# Swapping side chains on an antibody against the ferric uptake regulation protein

The starting design is an antibody Fv modelled against the bacterial ferric uptake regulation protein, with its heavy chain making most of the contact. The structures and effects described here are a model's predictions, plausible but unconfirmed by experiment.

Target: MHQEKEQLSHPEIEKRLIDAGVQPTAQRIAICRYILCEADHPTADEIKKWADRYFPKMSLATVYNTLKTLVDAGIIQEFKFPHSDSAVYDCNTDVHYHFLDEKTGQLHDVEPESVNLSVKLREEFKINGVQVLLRGTKK

Starting design: VH: QITLKESGPTLVKPTQTLTLTCTFSGFSDDLNGISGSWIRQPPGKALEWLALIGQRNSKNNNPSLKSRLTVTKDTSKNQVVLTMTNMDPVDTATYYCARRFGFYYSDYWGQGTLVTVSS VL: DIQMTQSPSSLSTSVGDRVTITCRASQGISDVLAWYQQKPGKAPKLLIYEISLLQSGVASRFSGSGSGTDFTFTISSLQPEDVATYFCQQGYSNVWTFGQGTKLEIK

Structure prediction before any mutation:
Amino acid sequence: MHQEKEQLSHPEIEKRLIDAGVQPTAQRIAICRYILCEADHPTADEIKKWADRYFPKMSLATVYNTLKTLVDAGIIQEFKFPHSDSAVYDCNTDVHYHFLDEKTGQLHDVEPESVNLSVKLREEFKINGVQVLLRGTKK
Amino acid sequence: QITLKESGPTLVKPTQTLTLTCTFSGFSDDLNGISGSWIRQPPGKALEWLALIGQRNSKNNNPSLKSRLTVTKDTSKNQVVLTMTNMDPVDTATYYCARRFGFYYSDYWGQGTLVTVSS
Amino acid sequence: DIQMTQSPSSLSTSVGDRVTITCRASQGISDVLAWYQQKPGKAPKLLIYEISLLQSGVASRFSGSGSGTDFTFTISSLQPEDVATYFCQQGYSNVWTFGQGTKLEIK
Repeated sequence: MHQEKEQLSHPEIEKRLIDAGVQPTAQRIAICRYILCEADHPTADEIKKWADRYFPKMSLATVYNTLKTLVDAGIIQEFKFPHSDSAVYDCNTDVHYHFLDEKTGQLHDVEPESVNLSVKLREEFKINGVQVLLRGTKK
Repeated sequence: QITLKESGPTLVKPTQTLTLTCTFSGFSDDLNGISGSWIRQPPGKALEWLALIGQRNSKNNNPSLKSRLTVTKDTSKNQVVLTMTNMDPVDTATYYCARRFGFYYSDYWGQGTLVTVSS
Repeated sequence: DIQMTQSPSSLSTSVGDRVTITCRASQGISDVLAWYQQKPGKAPKLLIYEISLLQSGVASRFSGSGSGTDFTFTISSLQPEDVATYFCQQGYSNVWTFGQGTKLEIK
């Protein structure tokens, strides 16, 4: 049965921030909750546009500083893909891949098990990470 | 101007299923989709939150009613739908839909619809 | 569930008077507290969120304060159009709860 996603409460988000050593300010809680619960691979500009409705004095610099703090704490991940100059932010911190729907520009998460990747490199290379971006159309 | 309007039956018999539809108007696509709540107010009593549906279809139902409530949305019609099974006279109330504001609040409310449950 | 206890339940006062309504939460709710106005026969209207932030288009005579579990809503100078029922609401938990309401009337 397909399980529906539940909303995180304010104290659940506070706990995640505290457990990661991040002081849970109102701005950090709001951005974190937006990324975890409401957004789908947002850019910093999209986060700022969303925040303008509720925190009219939050600067773009504040958004970037908050995102850096959340990424450094391991609460979210930052991805930069060749289809855009802007980084996107992702609440899924597990290893995973992406599918870009070129018709809509939407990113979808892809489980690593769905991709059979074989890498043959000489031992002179140390691999610190792998990203896979599939491009196509959905539907 | 953003407006919300509830539609559905105003009289329901006990045990029947209530379906209410909330239609959002004056809504921009760049507002990150439809996110709404259902709240009811029995005559002379406090408001009671029923359920919400988020921008990414995340859902939350009042646990006191959880098995009776289903919330869905149809983005193409700008609609949020509440289904409540096994209606009882104690469920008589004005039912409101509202737009979520800042996760925790509701900024635009429909005018409400009185649903009376009687035999 | 977090219970919101509002007082007084009703209040009758004169145009120009200062009005104070209180709201107490059964546990700490951080700053996740709103105040709504509901005029007779009308839908609720959000006035204040995050304890003290005025919603766009809301008159400056409305204000909110408080912290933790104890919150206050104030009308600095009551106007005739302020006749309504006022509710507090917490959004801290996944189950939103409202105060019973305070009915405000003019003598």

Numbering runs sequentially along each chain, not by an antibody scheme. Heavy CDR-H2 lies along target loop residues Glu4 to Gln7 and reaches Glu38 to Asp40. In CDR-H3, heavy Phe103 rests against the target's helical Arg33, Tyr34, Glu38 and Trp50, while the light chain meets target His10.

## Heavy p.Asn32Leu/p.Lys59Arg

Should you prioritize this pair of swaps when choosing binders to make? There is no particular reason to, as predicted binding is about the same.

In CDR-H1, heavy Asn32 only grazes target Tyr34, whereas leucine leans on Trp50. Heavy Arg59 keeps lysine's salt bridge to target Glu4 and backbone hydrogen bond to Lys5, as befits another long, positive side chain. The starting design stays.

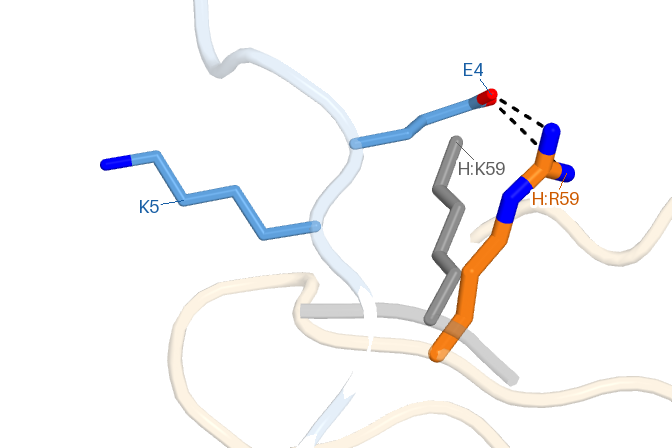
Heavy p.Lys59Arg beside target Glu4 and Lys5, with the old side chain gray, the new one orange and target residues blue. In every panel, a dashed line is a polar contact in that particular model; the description keeps to bonds found in a majority of the models.

## Heavy p.Asp30Gln

Is binding better after this swap, or not? Not better; it is predicted to be roughly unchanged.

Heavy Asp30 forms a salt bridge with target Lys49, while neutral glutamine finds no lasting partner. That bridge seems to contribute little. The swap is dropped.

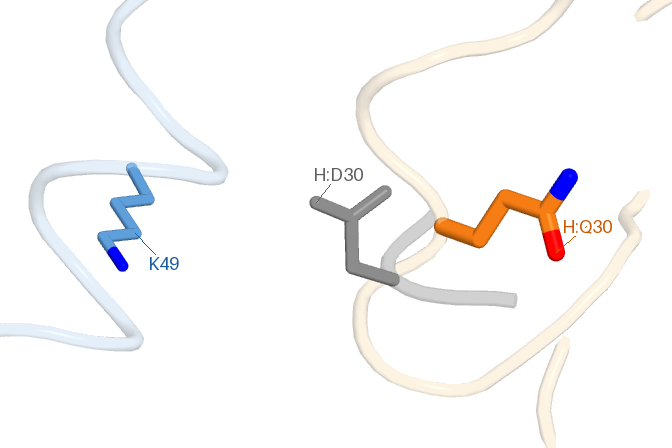
Heavy p.Asp30Gln with target Lys49.

## Heavy p.Leu31Arg/p.Gly102Met and light p.Asn94Leu

Is complex formation favoured or disfavoured by these swaps? Neither, in the model.

Heavy position 31 trades packing on target Arg53 for a brush with Glu46. Heavy Met102 keeps a backbone hydrogen bond to target Tyr54 and adds packing on Tyr54 and Phe55. Light Leu94 lies along target Gln7 to Ser9 but cannot make asparagine's hydrogen bonds. Gains and losses may cancel, and nothing is kept.

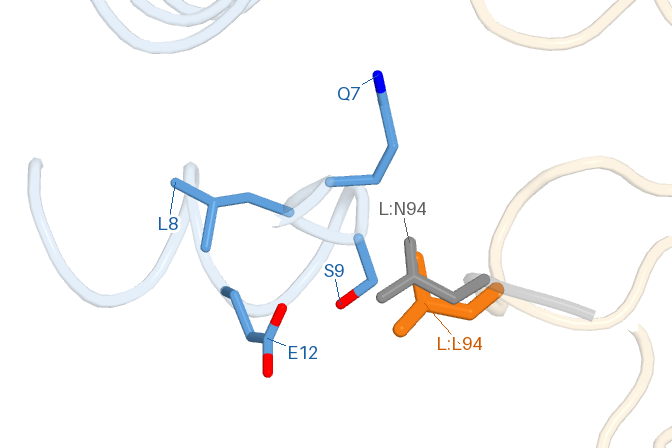
Light p.Asn94Leu with target Gln7, Leu8, Ser9 and Glu12.

## Heavy p.Asp107Glu and light p.Asp31Phe

Should you prioritize this candidate? Yes; predicted binding rises.

Heavy Asp107 has no steady partner, but glutamate, one carbon longer, forms a salt bridge with target Arg53. In CDR-L1, light Phe31 packs against target His10, Ala26 and Ile29, where aspartate hardly made contact. Either swap could be responsible, and both enter the best design so far.

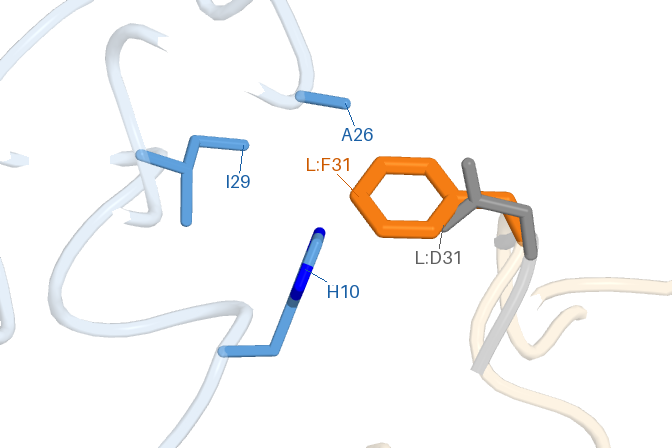
Light p.Asp31Phe with target His10, Ala26 and Ile29.

## Heavy p.Gly54Leu/p.Asn60Asp and light p.Ser30Arg

Is binding better after these swaps? No, it is predicted to be worse.

Light Arg30 gains a salt bridge to target Glu14, and heavy Leu54 presses on target Gln7. However, heavy positions 52, 58 and 60 all lose hold of Gln7, which may outweigh those gains. The candidate is set aside.

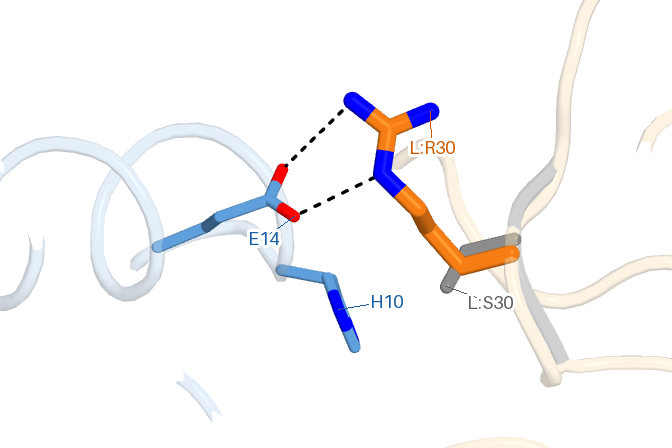
Light p.Ser30Arg with target His10 and Glu14.

## Light p.Ser30Phe/p.Tyr49Asp

Does this pair favour or disfavour complex formation? It is predicted to disfavour it strongly.

Beforehand, light Ser30 skims target His10, while framework residue light Tyr49 packs against target Tyr54 and hydrogen-bonds to its backbone. The candidate cannot be placed reliably, so its contacts are unknown. Losing one ring or crowding in another could be the cause, and neither swap stays.

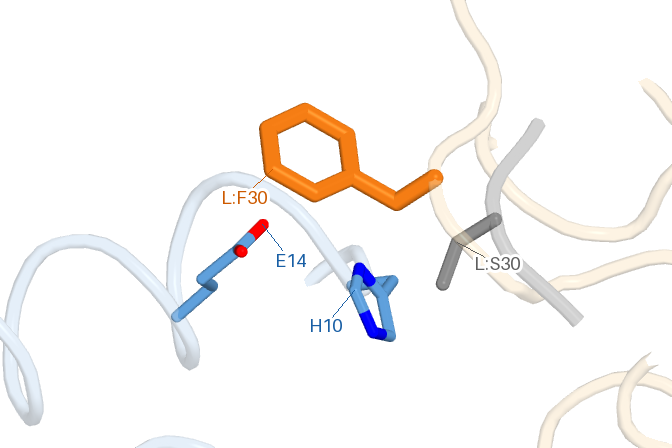
Light p.Ser30Phe with target His10 and Glu14.

## Heavy p.Gly102Ala and light p.Glu50Leu

Does this candidate deserve priority? Not particularly; expected binding hardly moves.

Heavy Ala102 adds a methyl group and meets target Trp50. Light Leu50 exchanges glutamate's hydrogen bond and packing with target Tyr54 for nonpolar contact with Phe55. Nearby, heavy Phe103 loses target Tyr34 and Glu38. The trade looks even and is not carried forward.

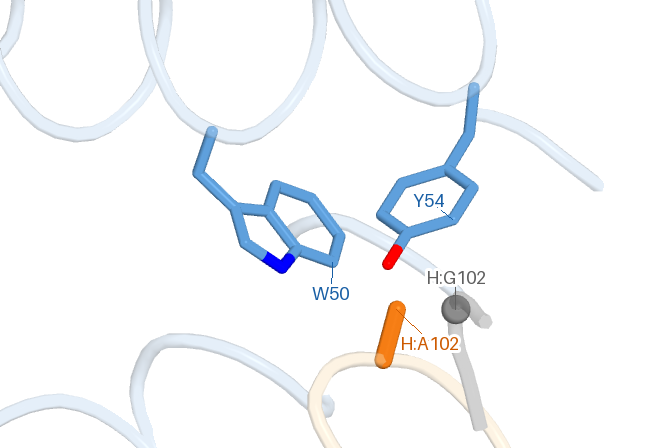
Heavy p.Gly102Ala with target Trp50 and Tyr54.

## Heavy p.Phe103Lys and light p.Ser30Tyr

Is binding better with this pair, or not? Not; the prediction is far worse.

Heavy Phe103 had nestled among target Ala30, Arg33, Tyr34, Glu38 and Trp50. Lysine probably suits this partly aromatic patch poorly, especially beside positive Arg33. But no dependable pose emerges, and a ring at light position 30 may also hurt. Both swaps are dropped.

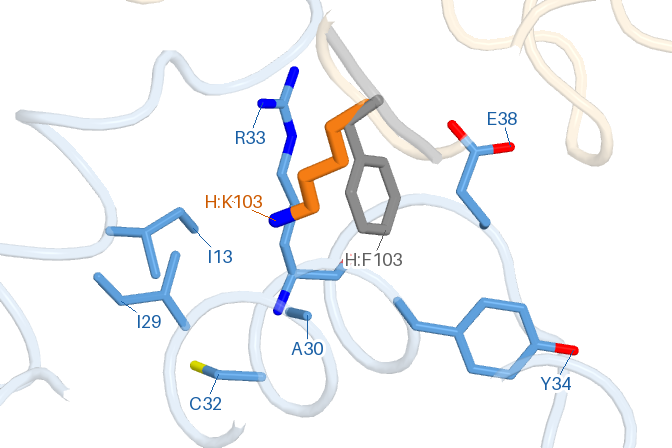
Heavy p.Phe103Lys laid onto the earlier design's pose, with target residues including Ala30, Arg33, Tyr34 and Glu38.

## Heavy p.Asn32Met/p.Arg99Gln

Is complex formation favoured or disfavoured here? Neither; it is computed to be largely unaffected.

Heavy Met32 stays marginal, brushing target Trp50 and Arg53. Heavy Gln99 removes a positive charge near target Arg53 but makes no stable contact, so any relief from repulsion seems small or offset. Neither is retained.

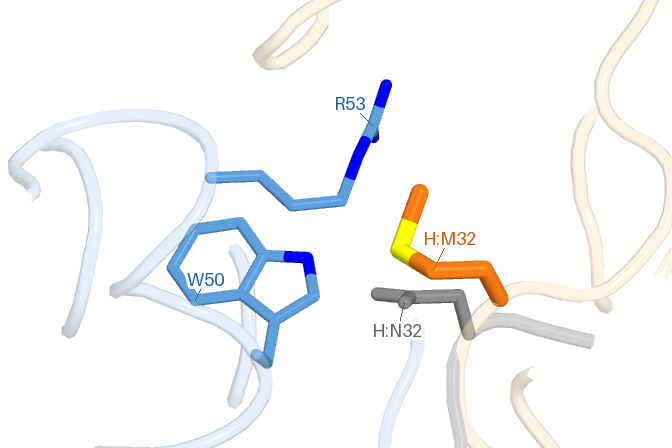
Heavy p.Asn32Met with target Trp50 and Arg53.

## Heavy p.Tyr104Thr

Should you prioritize this swap? Yes, binding is predicted to rise.

Heavy Tyr104 hydrogen-bonds to target His10 and packs against His10 and Arg33, whereas the smaller threonine scarcely reaches Arg33. These contacts do not explain the gain. Heavy Thr104 joins the best design so far.

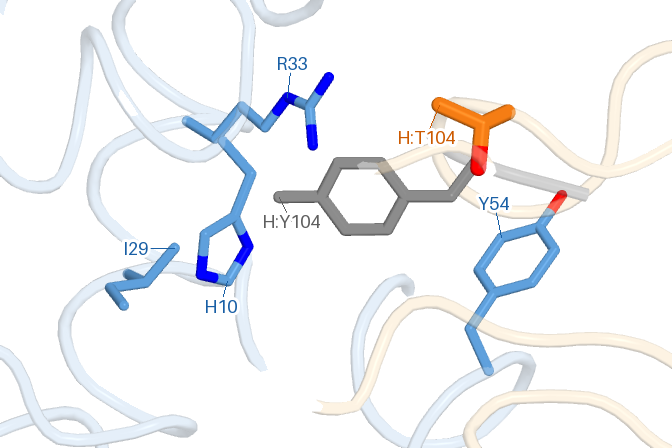
Heavy p.Tyr104Thr with target His10, Ile29, Arg33 and Tyr54.

## Heavy p.Gly54Lys/p.Asn60Tyr/p.Phe101Ile

Is binding better after this trio? No, modelled binding is much worse.

The pose shifts. Heavy Lys54 meets target Cys37, heavy Tyr60 loses asparagine's hydrogen bond to target Gln7, and heavy position 101 leaves target Arg53 and Tyr54 for Trp50. Heavy Gln55 and Arg56 also lose contacts with target Glu38. Extra bulk in CDR-H2 or the missing CDR-H3 ring may unseat the binder, and none of the swaps stays.

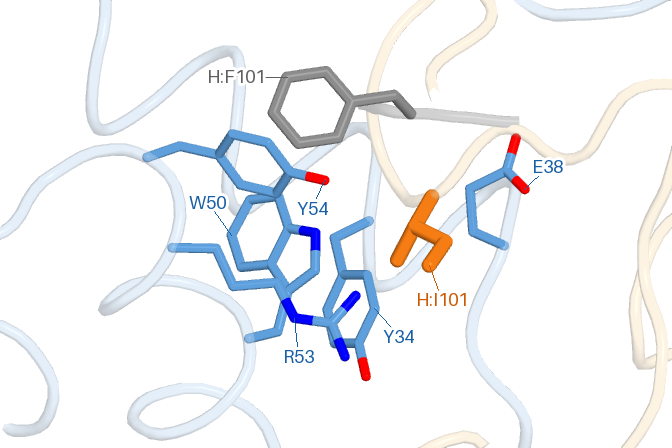
Heavy p.Phe101Ile, the old binder laid onto the new pose, with target Tyr34, Glu38, Trp50, Arg53 and Tyr54.

## Heavy p.Gly54Ile/p.Ser58Thr and light p.Val32Ile

Do these swaps favour or disfavour the complex? Neither, by prediction.

Heavy Ile54 gains packing on target Glu38, though heavy Gln55 and Arg56 lose contacts there. Heavy Thr58 spreads across target Lys5 to Gln7 without serine's hydrogen bond, and light Ile32 touches target His10 as valine did. Contact seems merely redistributed, so the best design so far stands.

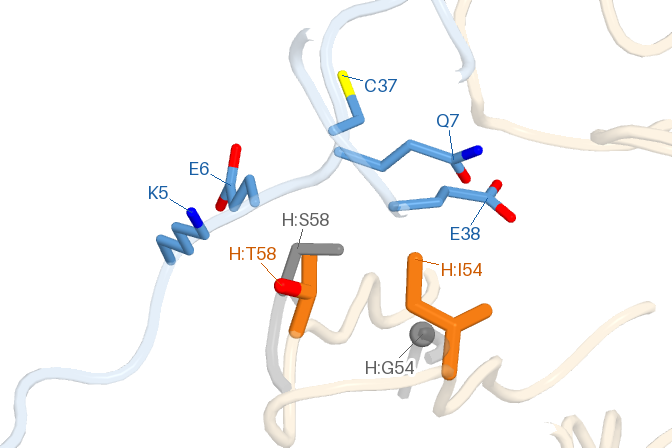
Heavy p.Gly54Ile/p.Ser58Thr with target Lys5, Glu6, Gln7, Cys37 and Glu38.

## Heavy p.Arg56Lys

Is this swap worth prioritizing? Not especially; predicted binding holds level.

Heavy Lys56 still lies against target Glu38 and Ala39, but lacks arginine's hydrogen bond to the Ala39 backbone and salt bridge to Asp40. Those polar links appear dispensable. Arginine remains.

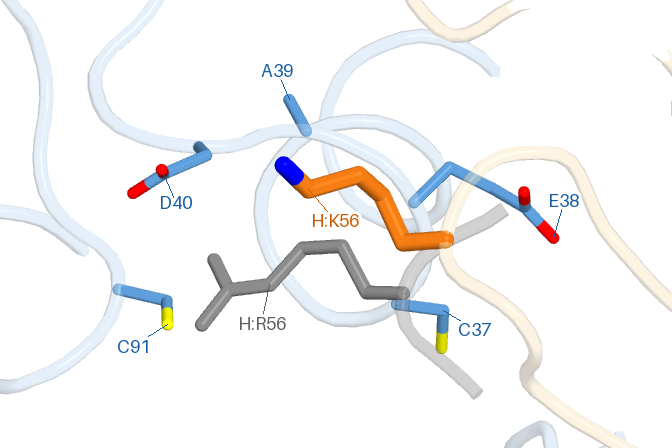
Heavy p.Arg56Lys with target Cys37 to Asp40 and Cys91.

## Heavy p.Gln55Leu/p.Thr104Asp and light p.Phe31Ser

Is binding better after these swaps, or not? Better, yes, in the prediction.

Heavy Asp104 turns a glancing contact with target Arg33 into a salt bridge. Heavy Leu55 keeps the backbone hydrogen bond to target Glu38 and adds packing. Light Ser31 gives up the ring's packing on target His10 and Ala26. Charge pairing plausibly helps, though no swap is tested alone. All three enter the best design so far.

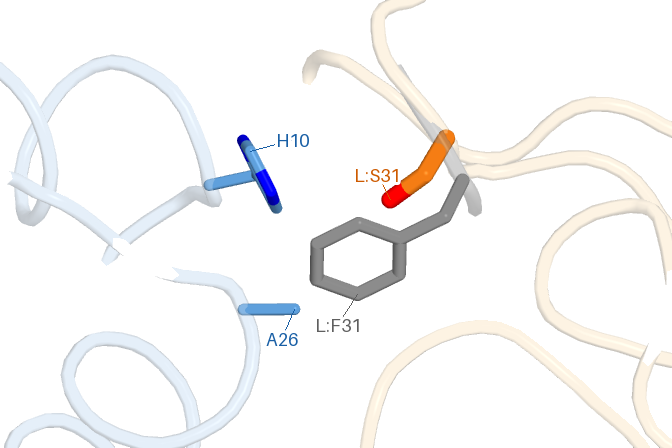
Light p.Phe31Ser with target His10 and Ala26.

## Heavy p.Leu55Val/p.Ser58Arg

Is complex formation favoured or disfavoured by this pair? Neither; little change is predicted.

Heavy Val55 holds target Glu38 as leucine did. Heavy Arg58 reaches beyond target Gln7 to hydrogen-bond with the Glu6 and Leu36 backbones, but approaches positive Lys5, and other hydrogen bonds to Gln7 disappear. These effects may balance, and the pair is not kept.

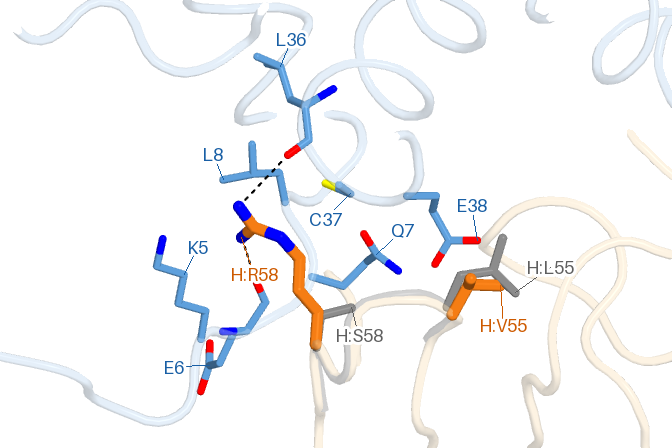
Heavy p.Leu55Val/p.Ser58Arg with target Lys5 to Leu8 and Leu36 to Glu38.

## Heavy p.Gln55Leu/p.Tyr104Asp/p.Asp107Glu and light p.Asp31Ser

These net changes give the best design overall. Its predicted binding is far better than the start's, with moderate confidence in the modelled interface.

Final design: VH: QITLKESGPTLVKPTQTLTLTCTFSGFSDDLNGISGSWIRQPPGKALEWLALIGLRNSKNNNPSLKSRLTVTKDTSKNQVVLTMTNMDPVDTATYYCARRFGFDYSEYWGQGTLVTVSS VL: DIQMTQSPSSLSTSVGDRVTITCRASQGISSVLAWYQQKPGKAPKLLIYEISLLQSGVASRFSGSGSGTDFTFTISSLQPEDVATYFCQQGYSNVWTFGQGTKLEIK

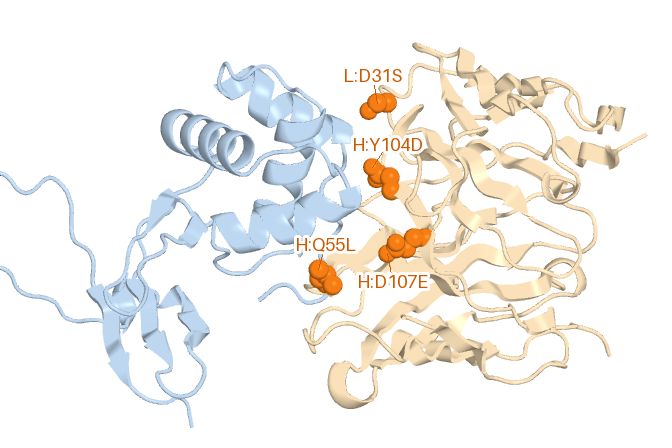
The final complex, target pale blue and binder pale orange, with side chains that differ from the start as orange spheres.

## What this target wants

The predictions favour a CDR-H3 that combines rings with complementary charges. Heavy Phe103 covers the target's Tyr34 and Trp50 patch, while heavy Phe101, heavy Tyr105 and light Tyr49 surround target Tyr54. Acids at heavy 104 and 107 pair with target Arg33 and Arg53, and heavy Arg100 pairs with target Glu38. The only gain traced to a single swap is threonine replacing tyrosine at heavy 104.

Around this core, the favoured design holds target Glu38 through heavy Leu55, Glu4 through a positive side chain at heavy 59, and the Gln7 backbone through heavy Asn60 and light Asn94. Light Val32 and Tyr92 cover target His10.

The predictions argue against charged replacements for heavy Phe103 or light Tyr49, large residues at light 30, and replacing heavy Asn60 or Phe101, although each warning comes from combined swaps. Extra contact alone is a poor guide, since it often leaves predicted binding where it was.